Student: The target is aspartate 1-decarboxylase from Rhizobiaceae: MGCCGMLHRTNIGGIANIPTGEGQAVEKYVGAKLHGLRVTDAKLNYHGSITIDADFCREVGLKPLEYVEIWNKMSGARISTYVLYGDPGSRCCILNGAAARTCQQGDEIIIASSVFCEVDDIIKLKPRVLVFGEKNEIIDRITYEVFRRADNSLDMAVSSELSDNSYGFPASISG

The starting design is a 78-residue minibinder: QQRLNFSGLSDEEMPELMDELFEEFAEEAAERRAAGEASAGGLTNEEWMVLDMFQAMLDARNPELSDRFQEAFQELLQ

How does it sit?

Tutor: Every structure and binding effect we discuss is computed, not measured. A short binder strand, Gln2 to Leu4, pairs with the target backbone at Val158 and Ser160. The binder's second helix lays Met49, Val50 and Met53 against a hydrophobic patch around target Tyr167, while its Asp52 and Arg61 form salt bridges with target Lys33 and Asp155.

Student: What is the impact of N45R+Q70D on binding strength?

Tutor: Predicted strength increases, making this the working design. Binder Arg45 keeps asparagine's hydrogen bond to the target's Phe132 backbone and trades one with Lys73 for a salt bridge to Glu108. Binder position 70, previously without steady contact, now pairs with target Arg78. Either new charge pair could help.

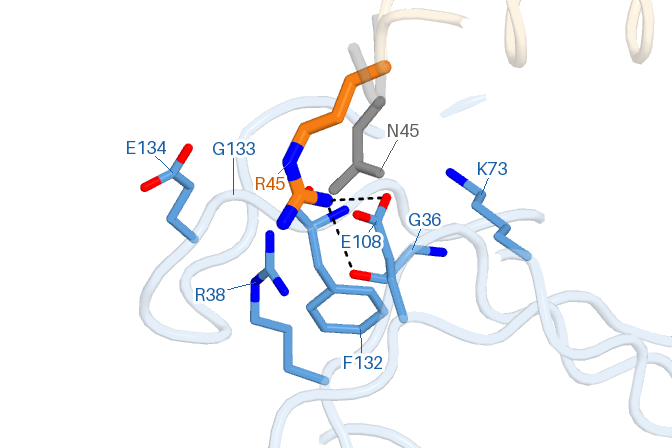
N45R, with the old side chain gray, the new orange, and target residues including Lys73, Glu108 and Phe132 blue. Only one of the repeated predictions is pictured each time, with dashes for its possible hydrogen bonds; the text counts only contacts that most of the models share.

Student: Quick check on Q2H+R61W: gain, loss, or wash?

Tutor: A large predicted loss. Binder His2 keeps the strand pairing but lacks glutamine's side-chain bonds to the target backbone at Leu162 and Asp164. Binder Trp61 gives up the salt bridge to target Asp155 and lies against Val146, Leu154 and Met156. That packing apparently cannot replace the polar contacts.

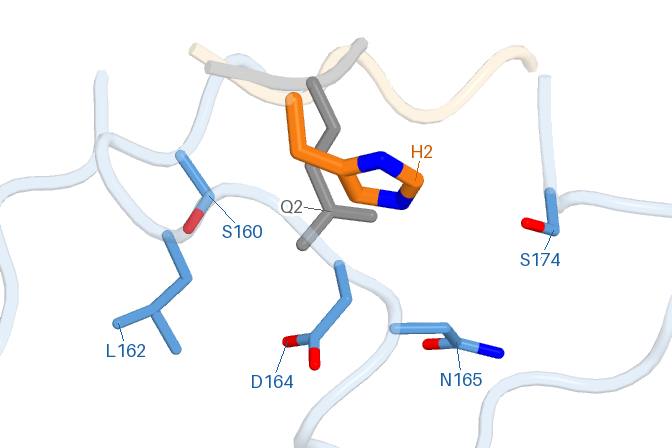
Q2H beside target Ser160, Leu162 and Asp164.

Student: How would you rate Q1S+Q55E?

Tutor: Most likely beneficial, by the prediction, and both carry forward. Binder Ser1 rests on target Glu161 as glutamine did, and adds a backbone hydrogen bond, perhaps extending the strand pairing. Binder position 55 has no steady contact before or after, so its share is unclear.

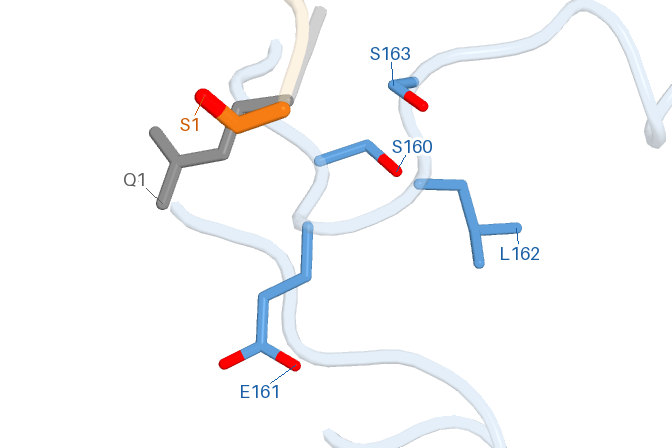
Q1S beside target Glu161 and Leu162.

Student: I can only afford variants that improve binding. Does D11P+L17V qualify?

Tutor: It doesn't; predicted binding falls sharply. Proline removes binder Asp11's salt bridge to target Arg149, present since the first round. The shorter binder Val17 loses leucine's contact with target Pro170 and only grazes Ile173. The binder also shifts, perhaps because both supports go together.

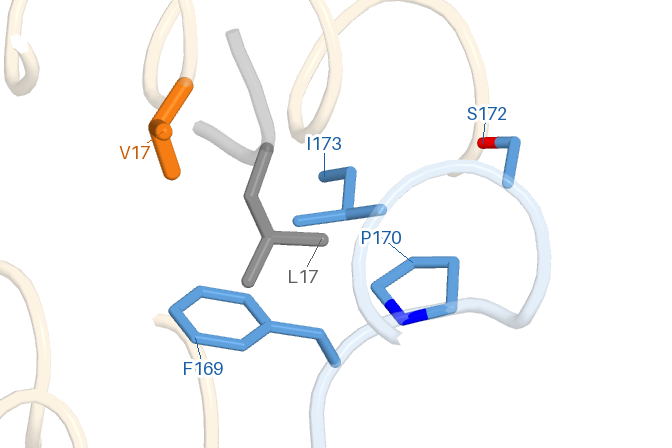
L17V near target Pro170 and Ile173.

Student: Explain what L4Y+R61Q does to binding.

Tutor: It greatly impairs modelled binding. Binder Leu4 pairs with target Val158 and nestles against Phe169 and Ser174, whereas tyrosine, possibly too bulky, only brushes target Gly168 in a shifted pose. Binder Gln61 touches target Leu154 but has no charge to offer Asp155.

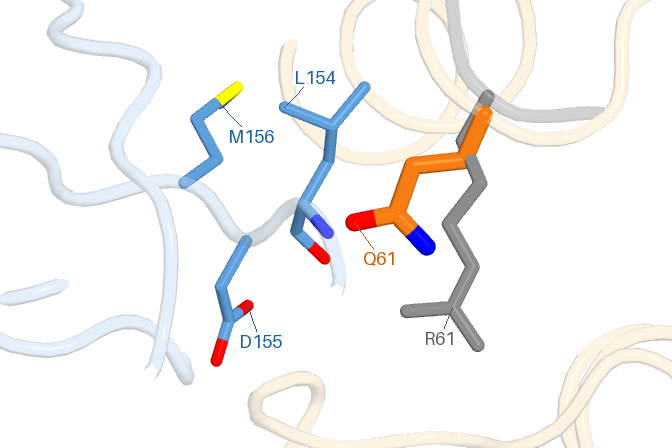
R61Q near target Leu154 and Asp155, with the old binder laid onto the new pose.

Student: How does N5S+M53S affect binding strength?

Tutor: Predicted strength decreases steeply, and the binder moves. Its Met53 spans target Ile142, Val158, Tyr167 and Phe169; serine reaches only Tyr167, probably leaving that hydrophobic patch underfilled. Binder Ser5 also loses asparagine's backbone bond with target Ile173.

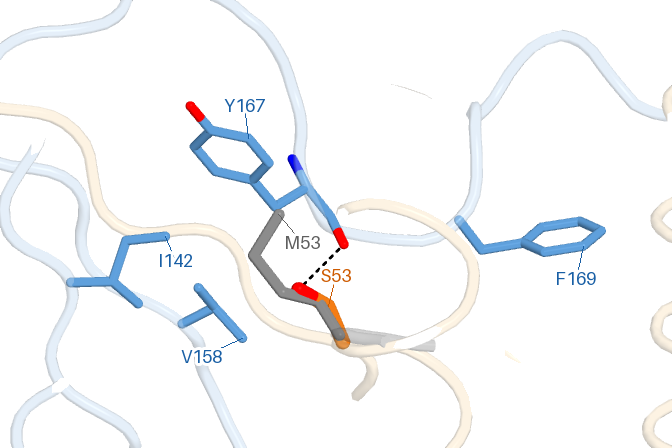
M53S among target Ile142, Val158, Tyr167 and Phe169.

Student: Is R3G+L9V a gain, a loss, or a wash?

Tutor: A heavy computed loss. Glycine removes binder Arg3's salt bridge to target Glu145 and its contact with Ala157, and its flexibility may loosen the strand. Binder Val9 no longer reaches target Ser172 as leucine did.

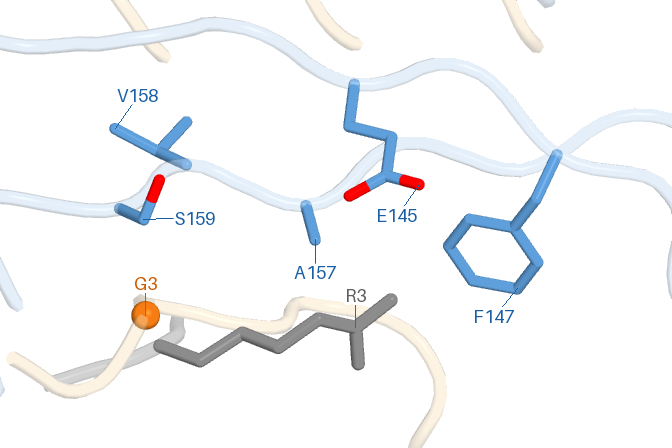
R3G beside target Glu145 and Ala157.

Student: Rate R45K+R61K for me.

Tutor: Most likely harmful, the prediction says. Binder Lys45 keeps the salt bridge to target Glu108 and adds one to Glu134, while binder Lys61 still pairs with target Asp155. Those contacts don't explain the decline, although elsewhere binder Gln2 lets go of target Leu162.

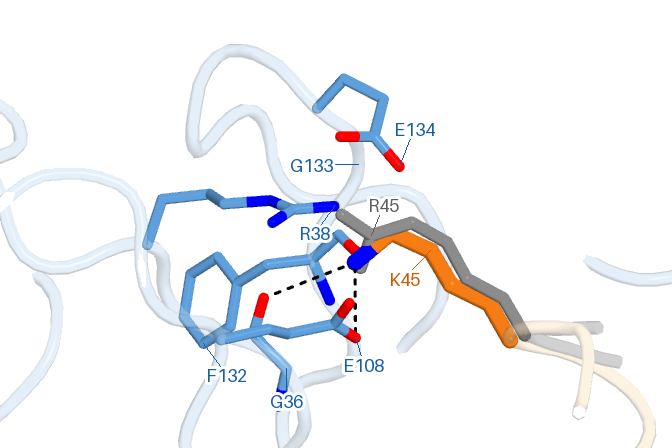
R45K near target Glu108, Phe132 and Glu134.

Student: Does D11P+R45Q earn a place in my budget?

Tutor: It doesn't; expected binding drops a long way. The mutations remove the binder charges that pair with target Arg149 and Glu108, a plausible cause. The binder cannot be placed reliably, however, so its new contacts are unknown.

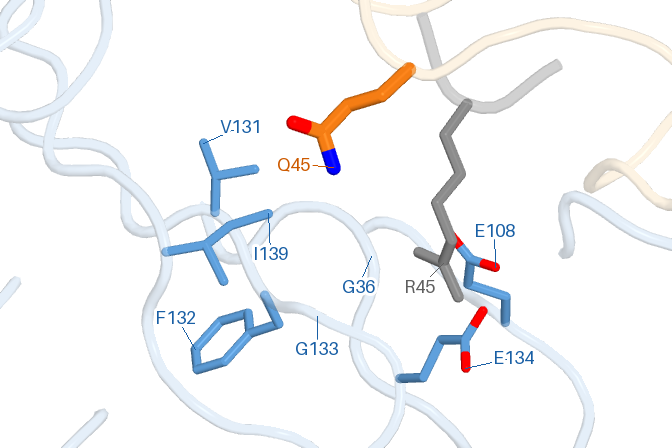
R45Q with target Gly36, Glu108 and Phe132.

Student: What does L4F+A40K do to binding?

Tutor: It severely impairs predicted binding. Binder Phe4 keeps the backbone bond with target Val158 and the contact with Phe169, but loses Ser174. Binder Lys40 leans on target Met74, which alanine hardly reaches. Such modest changes don't account for so large a drop.

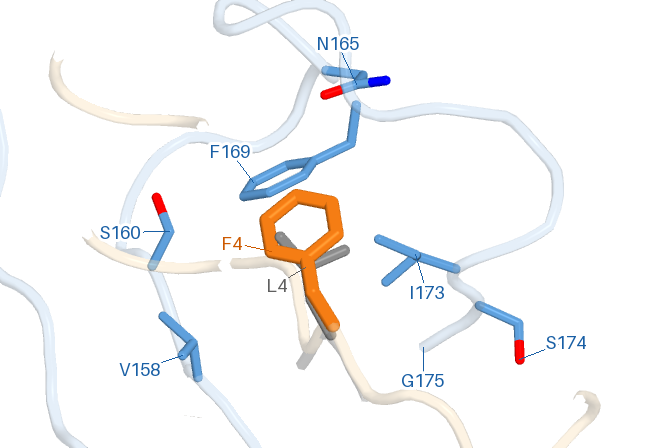
L4F beside target Val158, Phe169 and Ser174.

Student: Identify the impact of Q2M+R45L.

Tutor: Computed binding strength decreases greatly, and the pose changes. Binder Met2 still pairs with target Ser160 but loses glutamine's bonds to Leu162 and Asp164. Binder Leu45 forfeits arginine's bonds to target Gly36, Phe132 and Glu108. Both sites seem to favor hydrogen-bond donors, which these side chains lack.

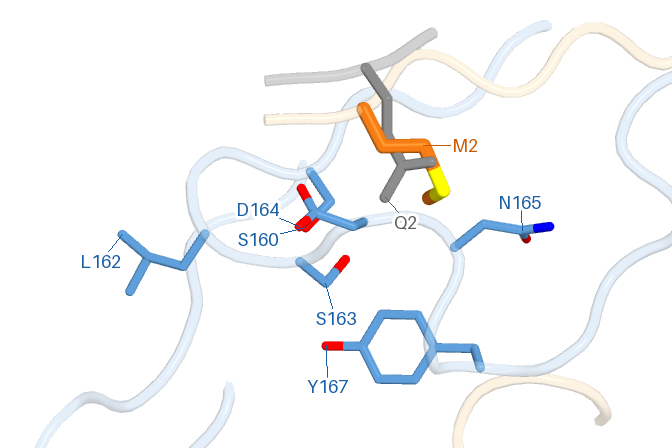
Q2M near target Ser160, Leu162 and Asn165.

Student: And N5Y+A40Y: gain, loss, or wash?

Tutor: A large loss in the model, despite new contacts. Binder Tyr40, unlike alanine, hydrogen-bonds to target Arg38 and Glu108. Binder Tyr5 switches its backbone bond from target Ile173 to Val158, and binder Arg3 replaces Gln2 opposite target Ser160. The strand appears to slip by one residue, which may outweigh the additions.

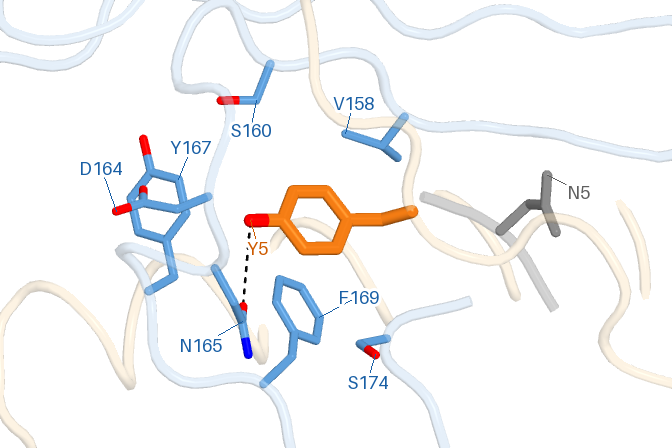
N5Y among target Val158, Tyr167 and Phe169.

Student: How does S1Y+N5M rate?

Tutor: Very harmful, most likely, going by the prediction. The binder's Ser1 and Asn5 make backbone bonds with target Glu161 and Ile173, but neither replacement holds a steady contact, and the binder sits differently. Its strand may be losing a fastening at each end.

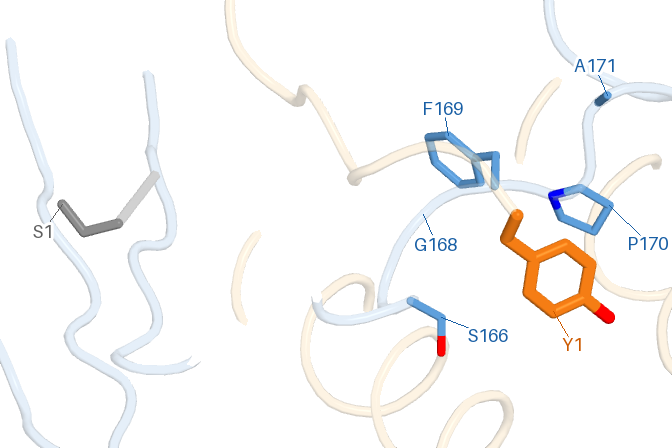
S1Y with target Gly168, Phe169 and Pro170, the old binder laid onto the new pose.

Student: Would E46R+M57V qualify if I pay only for improvements?

Tutor: It qualifies; predicted binding goes up, and both join the working design. Binder Arg46 lies against target Tyr167 as glutamate did, and also donates a hydrogen bond to its backbone. Binder Val57 keeps methionine's contact with target Met156 but loses Val158, against which binder Leu4 now packs. The new bond may help, though neither mutation is tested alone.

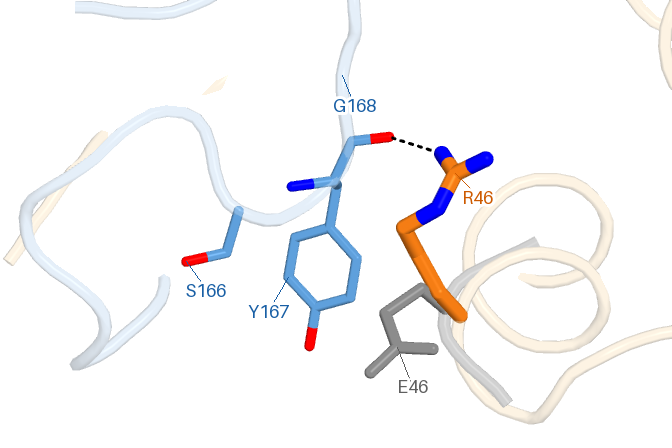
E46R beside target Ser166, Tyr167 and Gly168.

Student: Explain the effect of L9Y+G41Y.

Tutor: It impairs modelled binding. Binder Tyr41 bonds to the target backbone at Ser75 and Gly76, whereas glycine only skims Lys73. But binder Tyr9 trades target Ile173 for Ser172, and binder Asn5 loses its backbone bond with Ile173. Loosening the hold on that loop may cost more than the new bonds return.

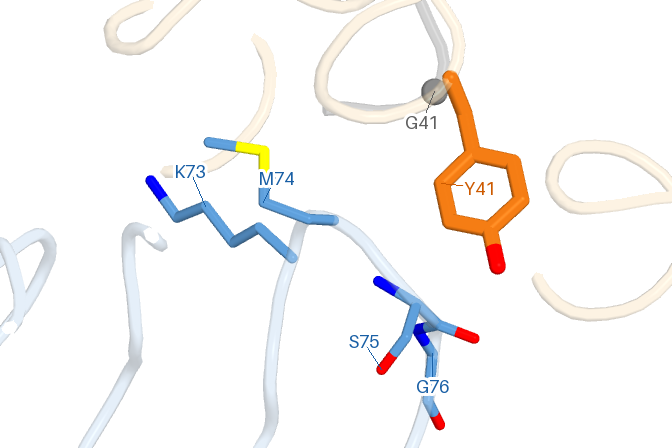
G41Y near target Lys73, Ser75 and Gly76.

Student: Which design comes out best overall?

Tutor: The one carrying Q1S+N45R+E46R+Q55E+M57V+Q70D, predicted to bind far better than the start, with a confidently modelled interface: SQRLNFSGLSDEEMPELMDELFEEFAEEAAERRAAGEASAGGLTRREWMVLDMFEAVLDARNPELSDRFDEAFQELLQ

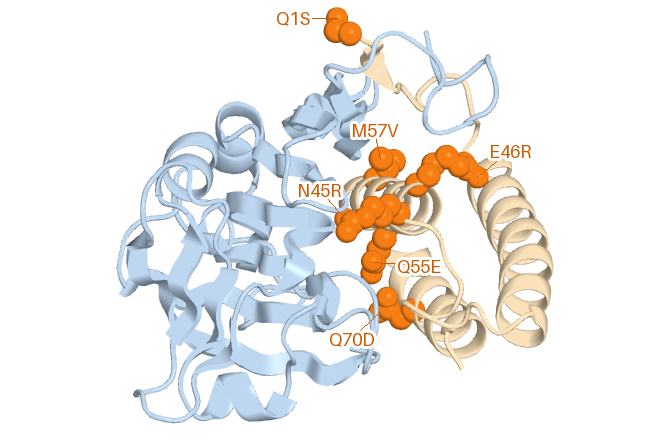
The final complex, with the target pale blue, the binder pale orange, and side chains that differ from the start as orange spheres.

Student: So what does this target want from a binder?

Tutor: The mutations come in pairs, so preferences at single positions are inferences. The predictions favor a binder strand held in register along target Val158 to Leu162. On the binder, that means a small Ser1, a hydrogen-bonding Gln2, a positive Arg3 facing target Glu145, an aliphatic Leu4, and Asn5 with its backbone bonded to target Ile173.

Along the binder's second helix, they favor hydrophobic side chains at 49, 50 and 53 over the target's Tyr167 patch, with Arg46 reaching that tyrosine's backbone. Around this core, binder Arg45, Asp52, Arg61 and the loop's Asp11 complement target Glu108, Lys33, Asp155 and Arg149, respectively.

They disfavor variants that put aromatics into the binder's first five positions, shrink its Leu9, Leu17 or Met53, or replace its Arg45 and Arg61, even with lysines. Extra contacts from binder positions 40 and 41 bring no net predicted gain when the strand or its neighboring loop is altered too.